Mutating a minibinder against a DUF29 family protein

The target is a DUF29 family protein from Cytophagia, possibly a single domain of it: MEELEALRKMIKDHDYSAALTLIDEMGEMGQKAIRNQIYSLIKVLLLHLMKQQAEERTTRSWDLSIANAIDQINATNARNNARSRYIAEDELSELIEKAYAIALKNASAEAFGGALSEKEFAKHLDPTRVKKEALDLILNYES

The starting design is a 68-residue helical minibinder: MITKKEAYRFYASSDVTEEERQEYYKLNIKPRQKALKTGSKKDKKEYKKSSKKFLKLARERIKELKAQ

Co-folded model of the target and the binder:
Amino acid sequence: MEELEALRKMIKDHDYSAALTLIDEMGEMGQKAIRNQIYSLIKVLLLHLMKQQAEERTTRSWDLSIANAIDQINATNARNNARSRYIAEDELSELIEKAYAIALKNASAEAFGGALSEKEFAKHLDPTRVKKEALDLILNYES
Amino acid sequence: MITKKEAYRFYASSDVTEEERQEYYKLNIKPRQKALKTGSKKDKKEYKKSSKKFLKLARERIKELKAQ
């Protein structure tokens, strides 16, 4: 890994200011990667919750997708110390807000066999309820 | 006693019949959606009751399968 090799050289060269800057940058990159992975999983979660709400039913495929998404979000968000999370509740809520429009577009292509336009599909949803449901499931999964 | 995680994983499995899946929808998914829609104390209390029944049924079914 090129960053670790550069860090090692900076330490050996006693360039501690550069080393500390690189450590901060590596931390930012790690947080960004975790955030992006959780964001992708949130899109999957929202899509299936939208289908449940709109079609007023559930299927094994949807149950599996929801359970897997929640499980993977929580696993990705867990720090090694097991007592803290990479992404706090307010940032999870922000990611849910950002993911909503994309999930709506994707869900509208699948729900009701793809028969409805995005506008028609959206009429079946309460956006506030879908977003709150997603956050509740993520936060309360392991209780 | 099982966790919500264990129950959700169970209902995602092939061990669940269609009748059991529709009961899961009625006892957990639908009451949760209603409580979130209205926000009322009544609907939140009803969801809490339904959720407890849902977890009890899931626990009983998992025990039955383990005994086979």
């Amino acid at each position: 890994m090129e960053e670790l090799e550069a860090l090692r050289k900076m330490i050996k060269d006693h360039d501690y200011s550069a080393a500390l800057t690189l450590i901060d940058e590596m931390g930012e990159m790690g947080q960004k990667a975790i955030r992006n992975q959780i964001y992708s999983l949130i899109k999957v979660l929202l899509l299936h919750l939208m289908k449940q709400q709109a079609e007023e039913r559930t299927t094994r495929s949807w149950d599996l997708s929801i359970a897997n998404a929640i499980d993977q979000i929580n696993a990705t968000n867990a720090r090694n110390n097991a007592r803290s999370r990479y992404i706090a509740e307010d940032e999870l809520s922000e990611l849910i807000e950002k993911a909503y429009a994309i999930a709506l577009k994707n869900a509208s292509a699948e729900a009701f066999g793809g028969a409805l336009s995005e506008k028609e599909f959206a009429k079946h949803l309460d956006p506030t309820r879908v977003k709150k449901e997603a956050l509740d499931l993520i936060l309360n999964y392991e209780s | 006693m099982i966790t919500k995680k264990e129950a959700y994983r169970f209902y995602a499995s092939s061990d669940v019949t269609e009748e059991e899946r529709q009961e899961y929808y009625k006892l957990n998914i639908k009451p949760r959606q209603k409580a979130l829609k209205t926000g009322s104390k009544k609907d939140k209390k009803e969801y809490k009751k339904s959720s407890k029944k849902f977890l009890k049924l899931a626990r009983e079914r998992i025990k039955e399968l383990k005994a086979q």

The target's site spans a helical face (D63, L64, A67, D71), the region from Q52 through the E56–T59 loop to R60, and the C-terminal helix and tail, from R129 to S143. The binder's first helix lies along the helical face and the tail, with binder Y8 against target L137 and Y141. Its second helix runs from the loop to the C-terminal helix, where binder R32 pairs with target E133.

Every structure and binding outcome here is a computational prediction, not a measurement. Each round mutates the best design so far, the parent, and is judged against it.

Round 1 is R9K/S14K, and with these in place the binder is predicted to bind better. In the first helix, binder R9 rests against target A67 and hydrogen-bonds to N68, whereas K9 forms a salt bridge with D71. Binder loop position 14 only grazes target R60 as either residue, and binder A12 loses contact with target D63. The new charge pair is the likeliest source of the gain, though the mutations are not separated. Both carry forward.

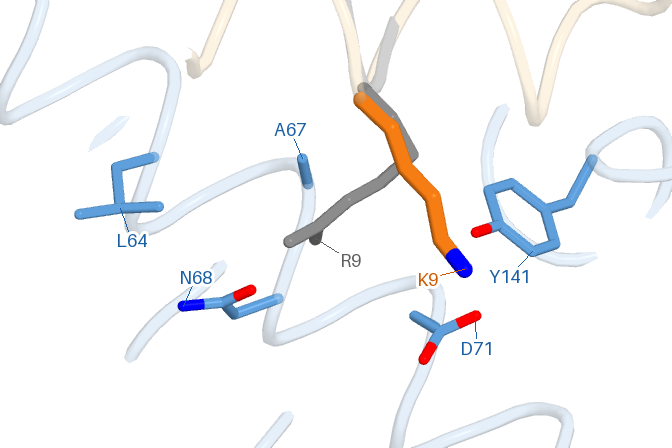
R9K near target A67, N68 and D71, with the old side chain gray, the new one orange and target residues blue. In every panel, a dashed line is a polar contact in that particular model; some don't hold up in repeat predictions, and the text doesn't count them.

Round 2 tries Q33Y/K37R, and the predicted call is much weaker binding. Both sit in the binder's second helix, where Q33 brushes target Q52, Q53, R129 and E133, and K37 lies against the like-charged R129. The mutant has no reliable docked structure. Tyrosine may crowd a polar spot while arginine keeps the repulsion, but this round cannot divide the blame.

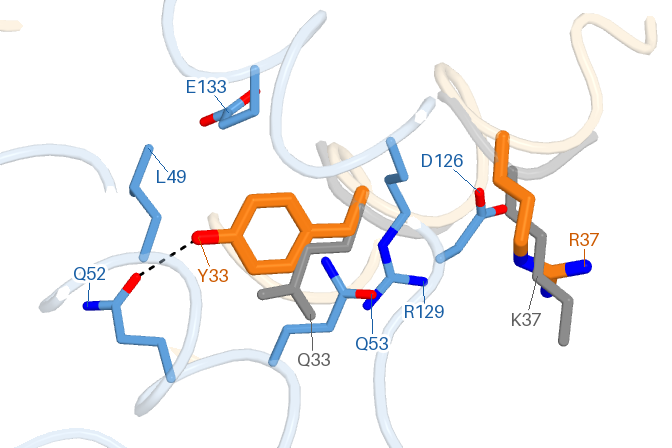
Q33Y/K37R with target Q52, Q53, R129 and E133.

Round 3 brings K5R/L36I, whose predicted effect on binding is strongly negative. In the parent, binder K5 lies against target Y141 and shares a backbone hydrogen bond with it, while binder L36 rests on target R129, K132 and E133. The mutant cannot be placed with confidence. Either the broader arginine tip or the β-branched isoleucine could disturb the fit.

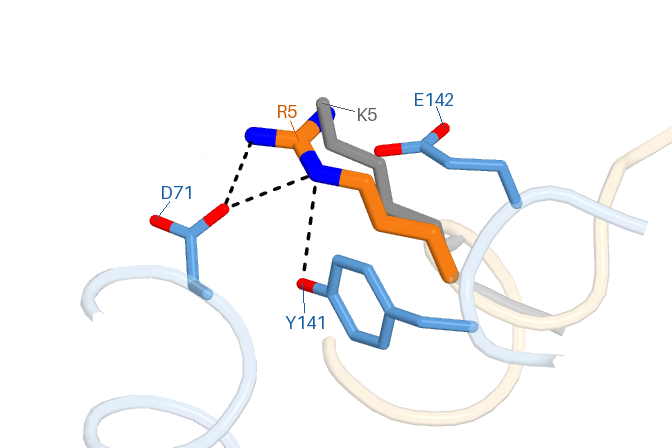
K5R beside target D71, Y141 and E142.

In round 4, the computed affinity with K5M trails the parent's by a wide margin, and the binding mode becomes uncertain. Methionine could in principle cover target Y141 much as lysine does, but it has no charge. With target D71 and E142 nearby, I infer that the amine matters.

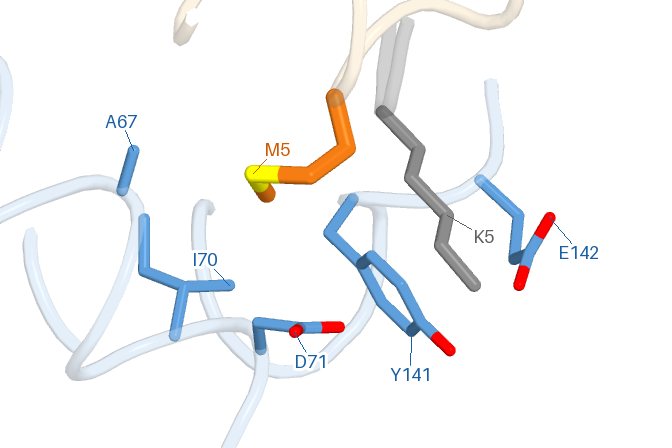
K5M among target A67, D71, Y141 and E142.

Round 5 is I29K, and with it the binder is expected to bind far worse. Binder I29, midway along the second helix, nestles against target Q52 and T58. No dependable complex emerges with lysine, perhaps because a flexible, charged chain is a poor substitute for a compact hydrophobic one.

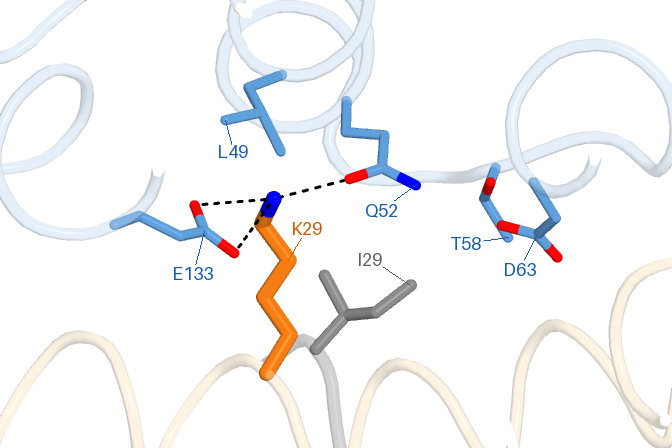
I29K near target Q52 and T58.

Round 6 tests K5V, predicted to reduce binding sharply. Valine lacks both the charge and the long chain that binder K5 lays against target Y141, and again the docking is unreliable. Together with methionine, this suggests that hydrophobic contact alone is not enough here.

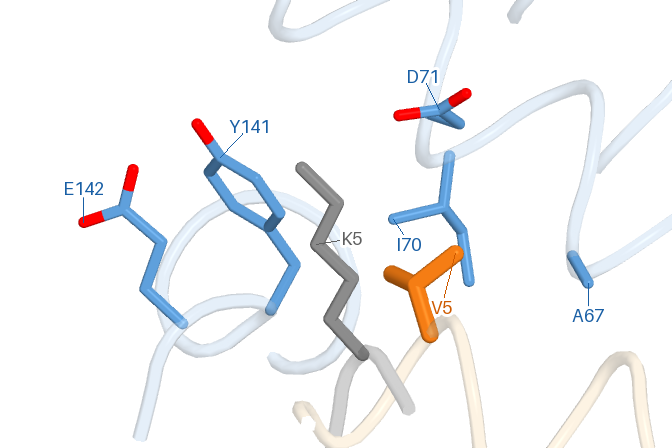
V5 in place of K5 (K5V), with target D71, Y141 and E142.

Round 7 makes Y25W, and the modelled effect on binding is heavily negative. Binder Y25, in the second helix, lies along target loop residues E56, R57 and T58. Tryptophan yields no trustworthy placement. It remains aromatic, but its larger ring system and lack of a hydroxyl may not suit this loop.

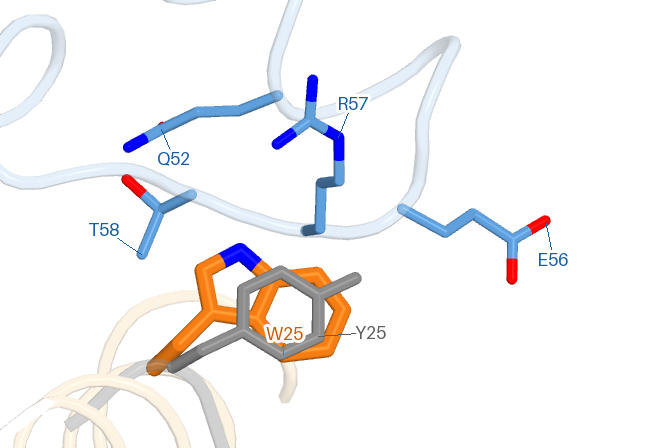
Y25W at target E56, R57 and T58.

In round 8, the predicted affinity with K14R about equals the parent's. Where binder K14 skims target R60, arginine leans on it, and binder A12 regains contact with target D63. The extra contact may be offset by bringing positive charges together. The parent keeps K14.

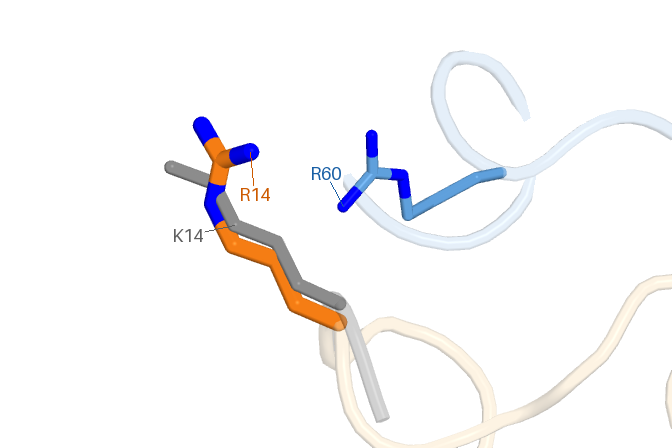
K14R next to target R60.

Round 9 is R21K, with which the binder is predicted to bind far worse. Binder R21, early in the second helix, stretches across target T58, T59 and R60 and forms a salt bridge with D63. Lysine keeps the charge, yet no convincing complex results. Arginine's reach and flat, hydrogen-bonding guanidinium probably matter too.

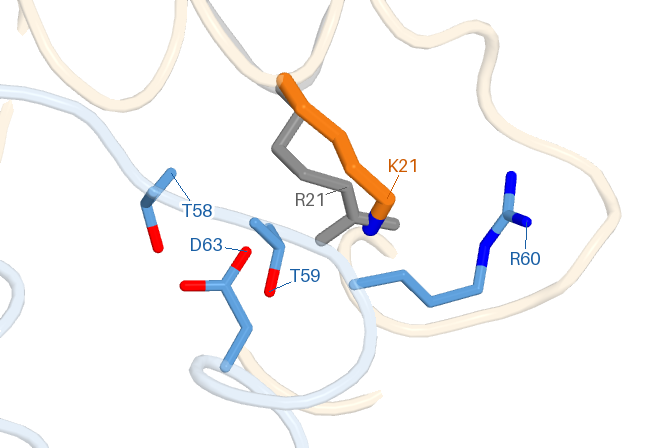
R21K with target T58, T59, R60 and D63.

Round 10 combines A12V/I29L, and the predicted call is a large loss of binding. Binder A12, in the first helix, sits against target L64, and binder I29 against target Q52 and T58. The mutant's position is left unresolved. Valine adds bulk and leucine moves a branch point, so either could spoil a close fit.

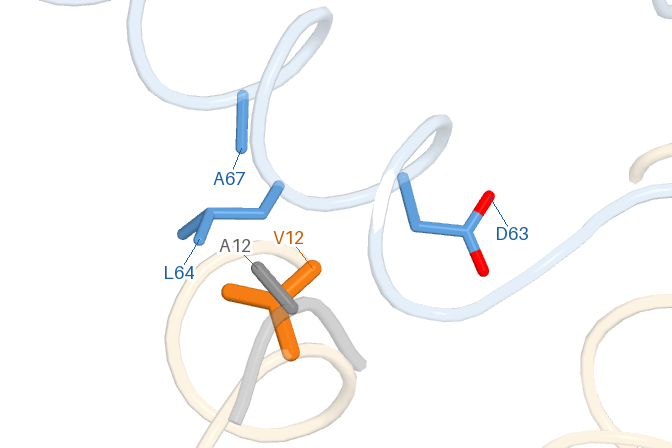
A12V near target D63, L64 and A67.

Round 11 takes K37R alone, and its computed effect on binding is negative. Like lysine, binder R37 lies against target R129 with like charges close together, and binder A12 picks up target D63. These contacts do not explain the drop, although the larger cation may be harder to accommodate. The complex is still modelled, so the larger loss in round 2 probably involves Q33Y.

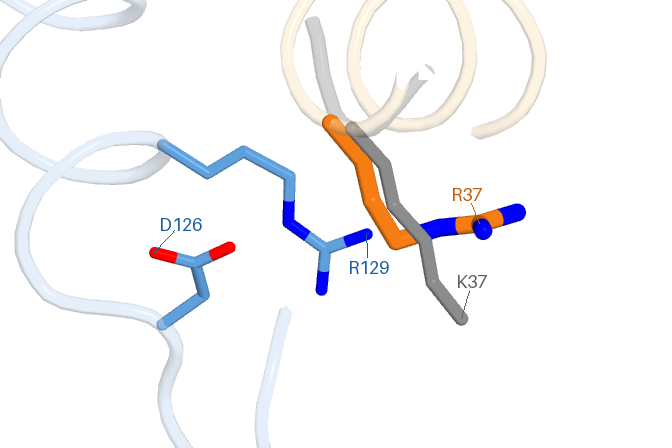
K37R beside target D126 and R129.

In round 12, the expected affinity with R21Y falls far short of the parent's, with no well-defined binding mode. A ring might cover target T58 through R60, but it cannot replace binder R21's salt bridge to D63. Taken with lysine, this suggests the position needs both charge and the right shape.

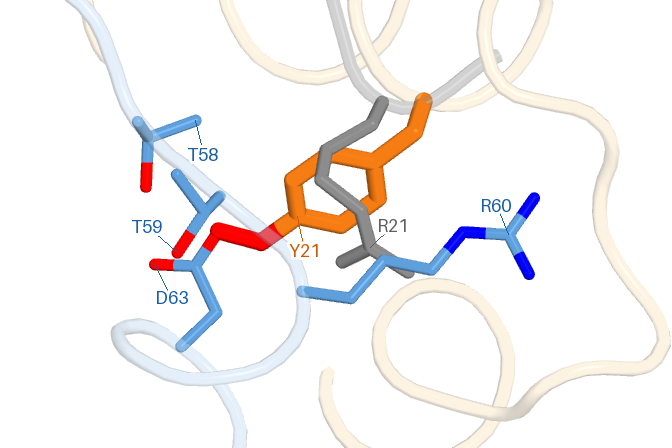
R21Y facing target T58, T59, R60 and D63.

Round 13 is K14W, and with it the binder is predicted to bind much worse. Binder K14 makes only glancing contact with target R60, and although tryptophan can stack on arginine, no credible complex appears. So light a contact does not explain the loss. The bulky ring might disturb the binder's loop.

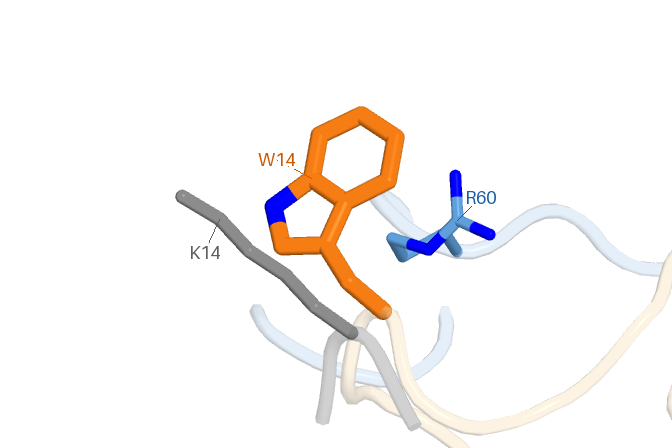
K14W near target R60.

Round 14 tries K37E, and the predicted call is enhanced binding. Binder E37 still lies against target R129, but a salt bridge replaces the like-charge pairing. Arginine does worse than lysine here and glutamate does better, which points to charge complementarity. K37E joins the parent.

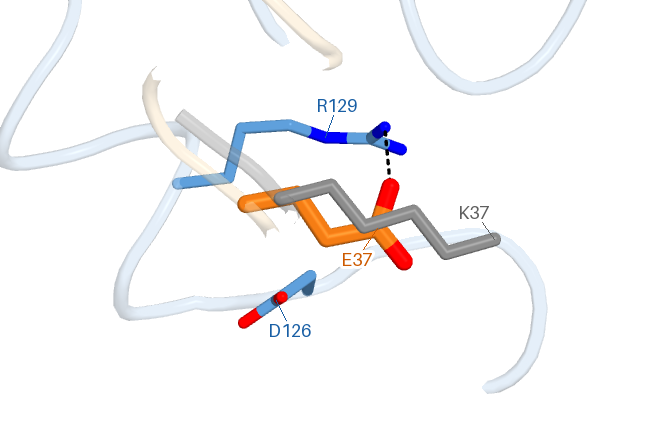
K37E with target D126 and R129.

Round 15 introduces L36F, whose modelled effect on binding is positive. In this parent, binder L36 touches target K132 and E133, and phenylalanine extends that contact to R129 and D136. Binder Y47, in the third helix, gains a hydrogen bond to target D136, while binder K5 loses a salt bridge to target E142. The ring probably covers more of the aliphatic stems of these charged side chains. L36F is kept.

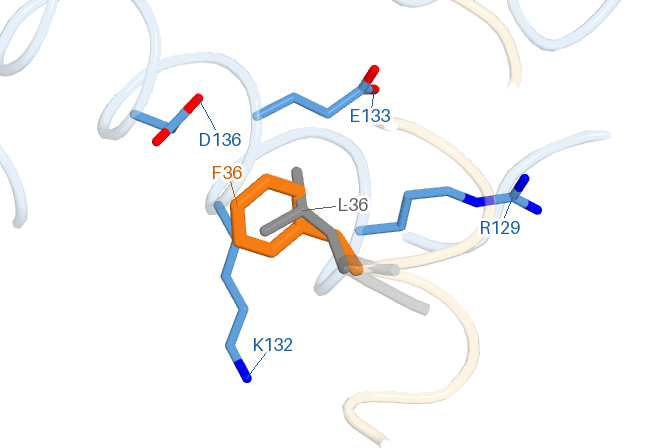
L36F against target R129, K132, E133 and D136.

In round 16, the predicted affinity with K14R/I29P is far below the parent's. Binder K14 now rests on target R60, and binder I29 still meets target Q52 and T58, but the mutant has no dependable placement. K14R alone is about neutral in an earlier parent, so I suspect the proline, which removes a backbone hydrogen bond and tends to kink a helix.

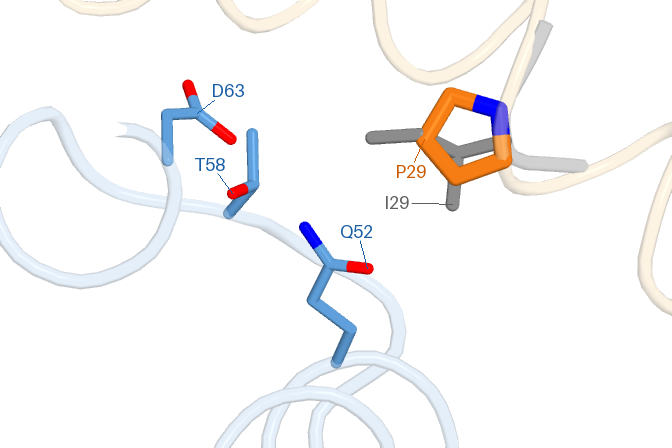
I29P near target Q52, T58 and D63.

The best design overall is the round 15 variant, carrying R9K/S14K/L36F/K37E. It has a confidently modelled interface and is predicted to bind far better than the start.

Its sequence is: MITKKEAYKFYASKDVTEEERQEYYKLNIKPRQKAFETGSKKDKKEYKKSSKKFLKLARERIKELKAQ

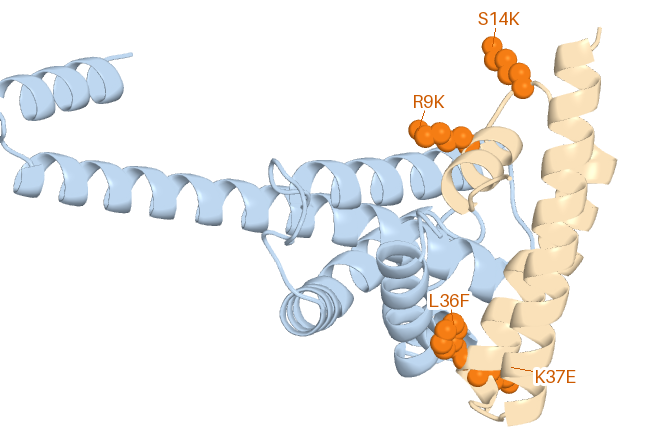
The final complex, with the target pale blue, the binder pale orange and side chains that differ from the start as orange spheres.

At the target's C-terminal helix, the predictions favor an aromatic ring at binder position 36 and an acid at 37 facing target R129. Binder R32 pairs with target E133 and binder Y47 bonds to target D136, though neither is varied. Along the binder's first helix, they favor lysine at 5 and probably at 9, both reaching target D71 in the final model, with the unvaried Y8 covering target L137 and Y141. Around the target's loop, they favor keeping binder R21 for its bridge to D63, Y25 for lying along the loop and bonding to the E56 backbone, and I29 against Q52 and T58. Binder position 14 accepts lysine or arginine.

The predictions argue against a positive charge at binder 37, uncharged replacements at 5, tryptophan at 14 or 25, and lysine or tyrosine at 21. They also disfavor lysine at 29, and probably proline there and tyrosine at 33. Even conservative swaps such as R21K fare badly, so this target appears to need matching side-chain shape as well as charge.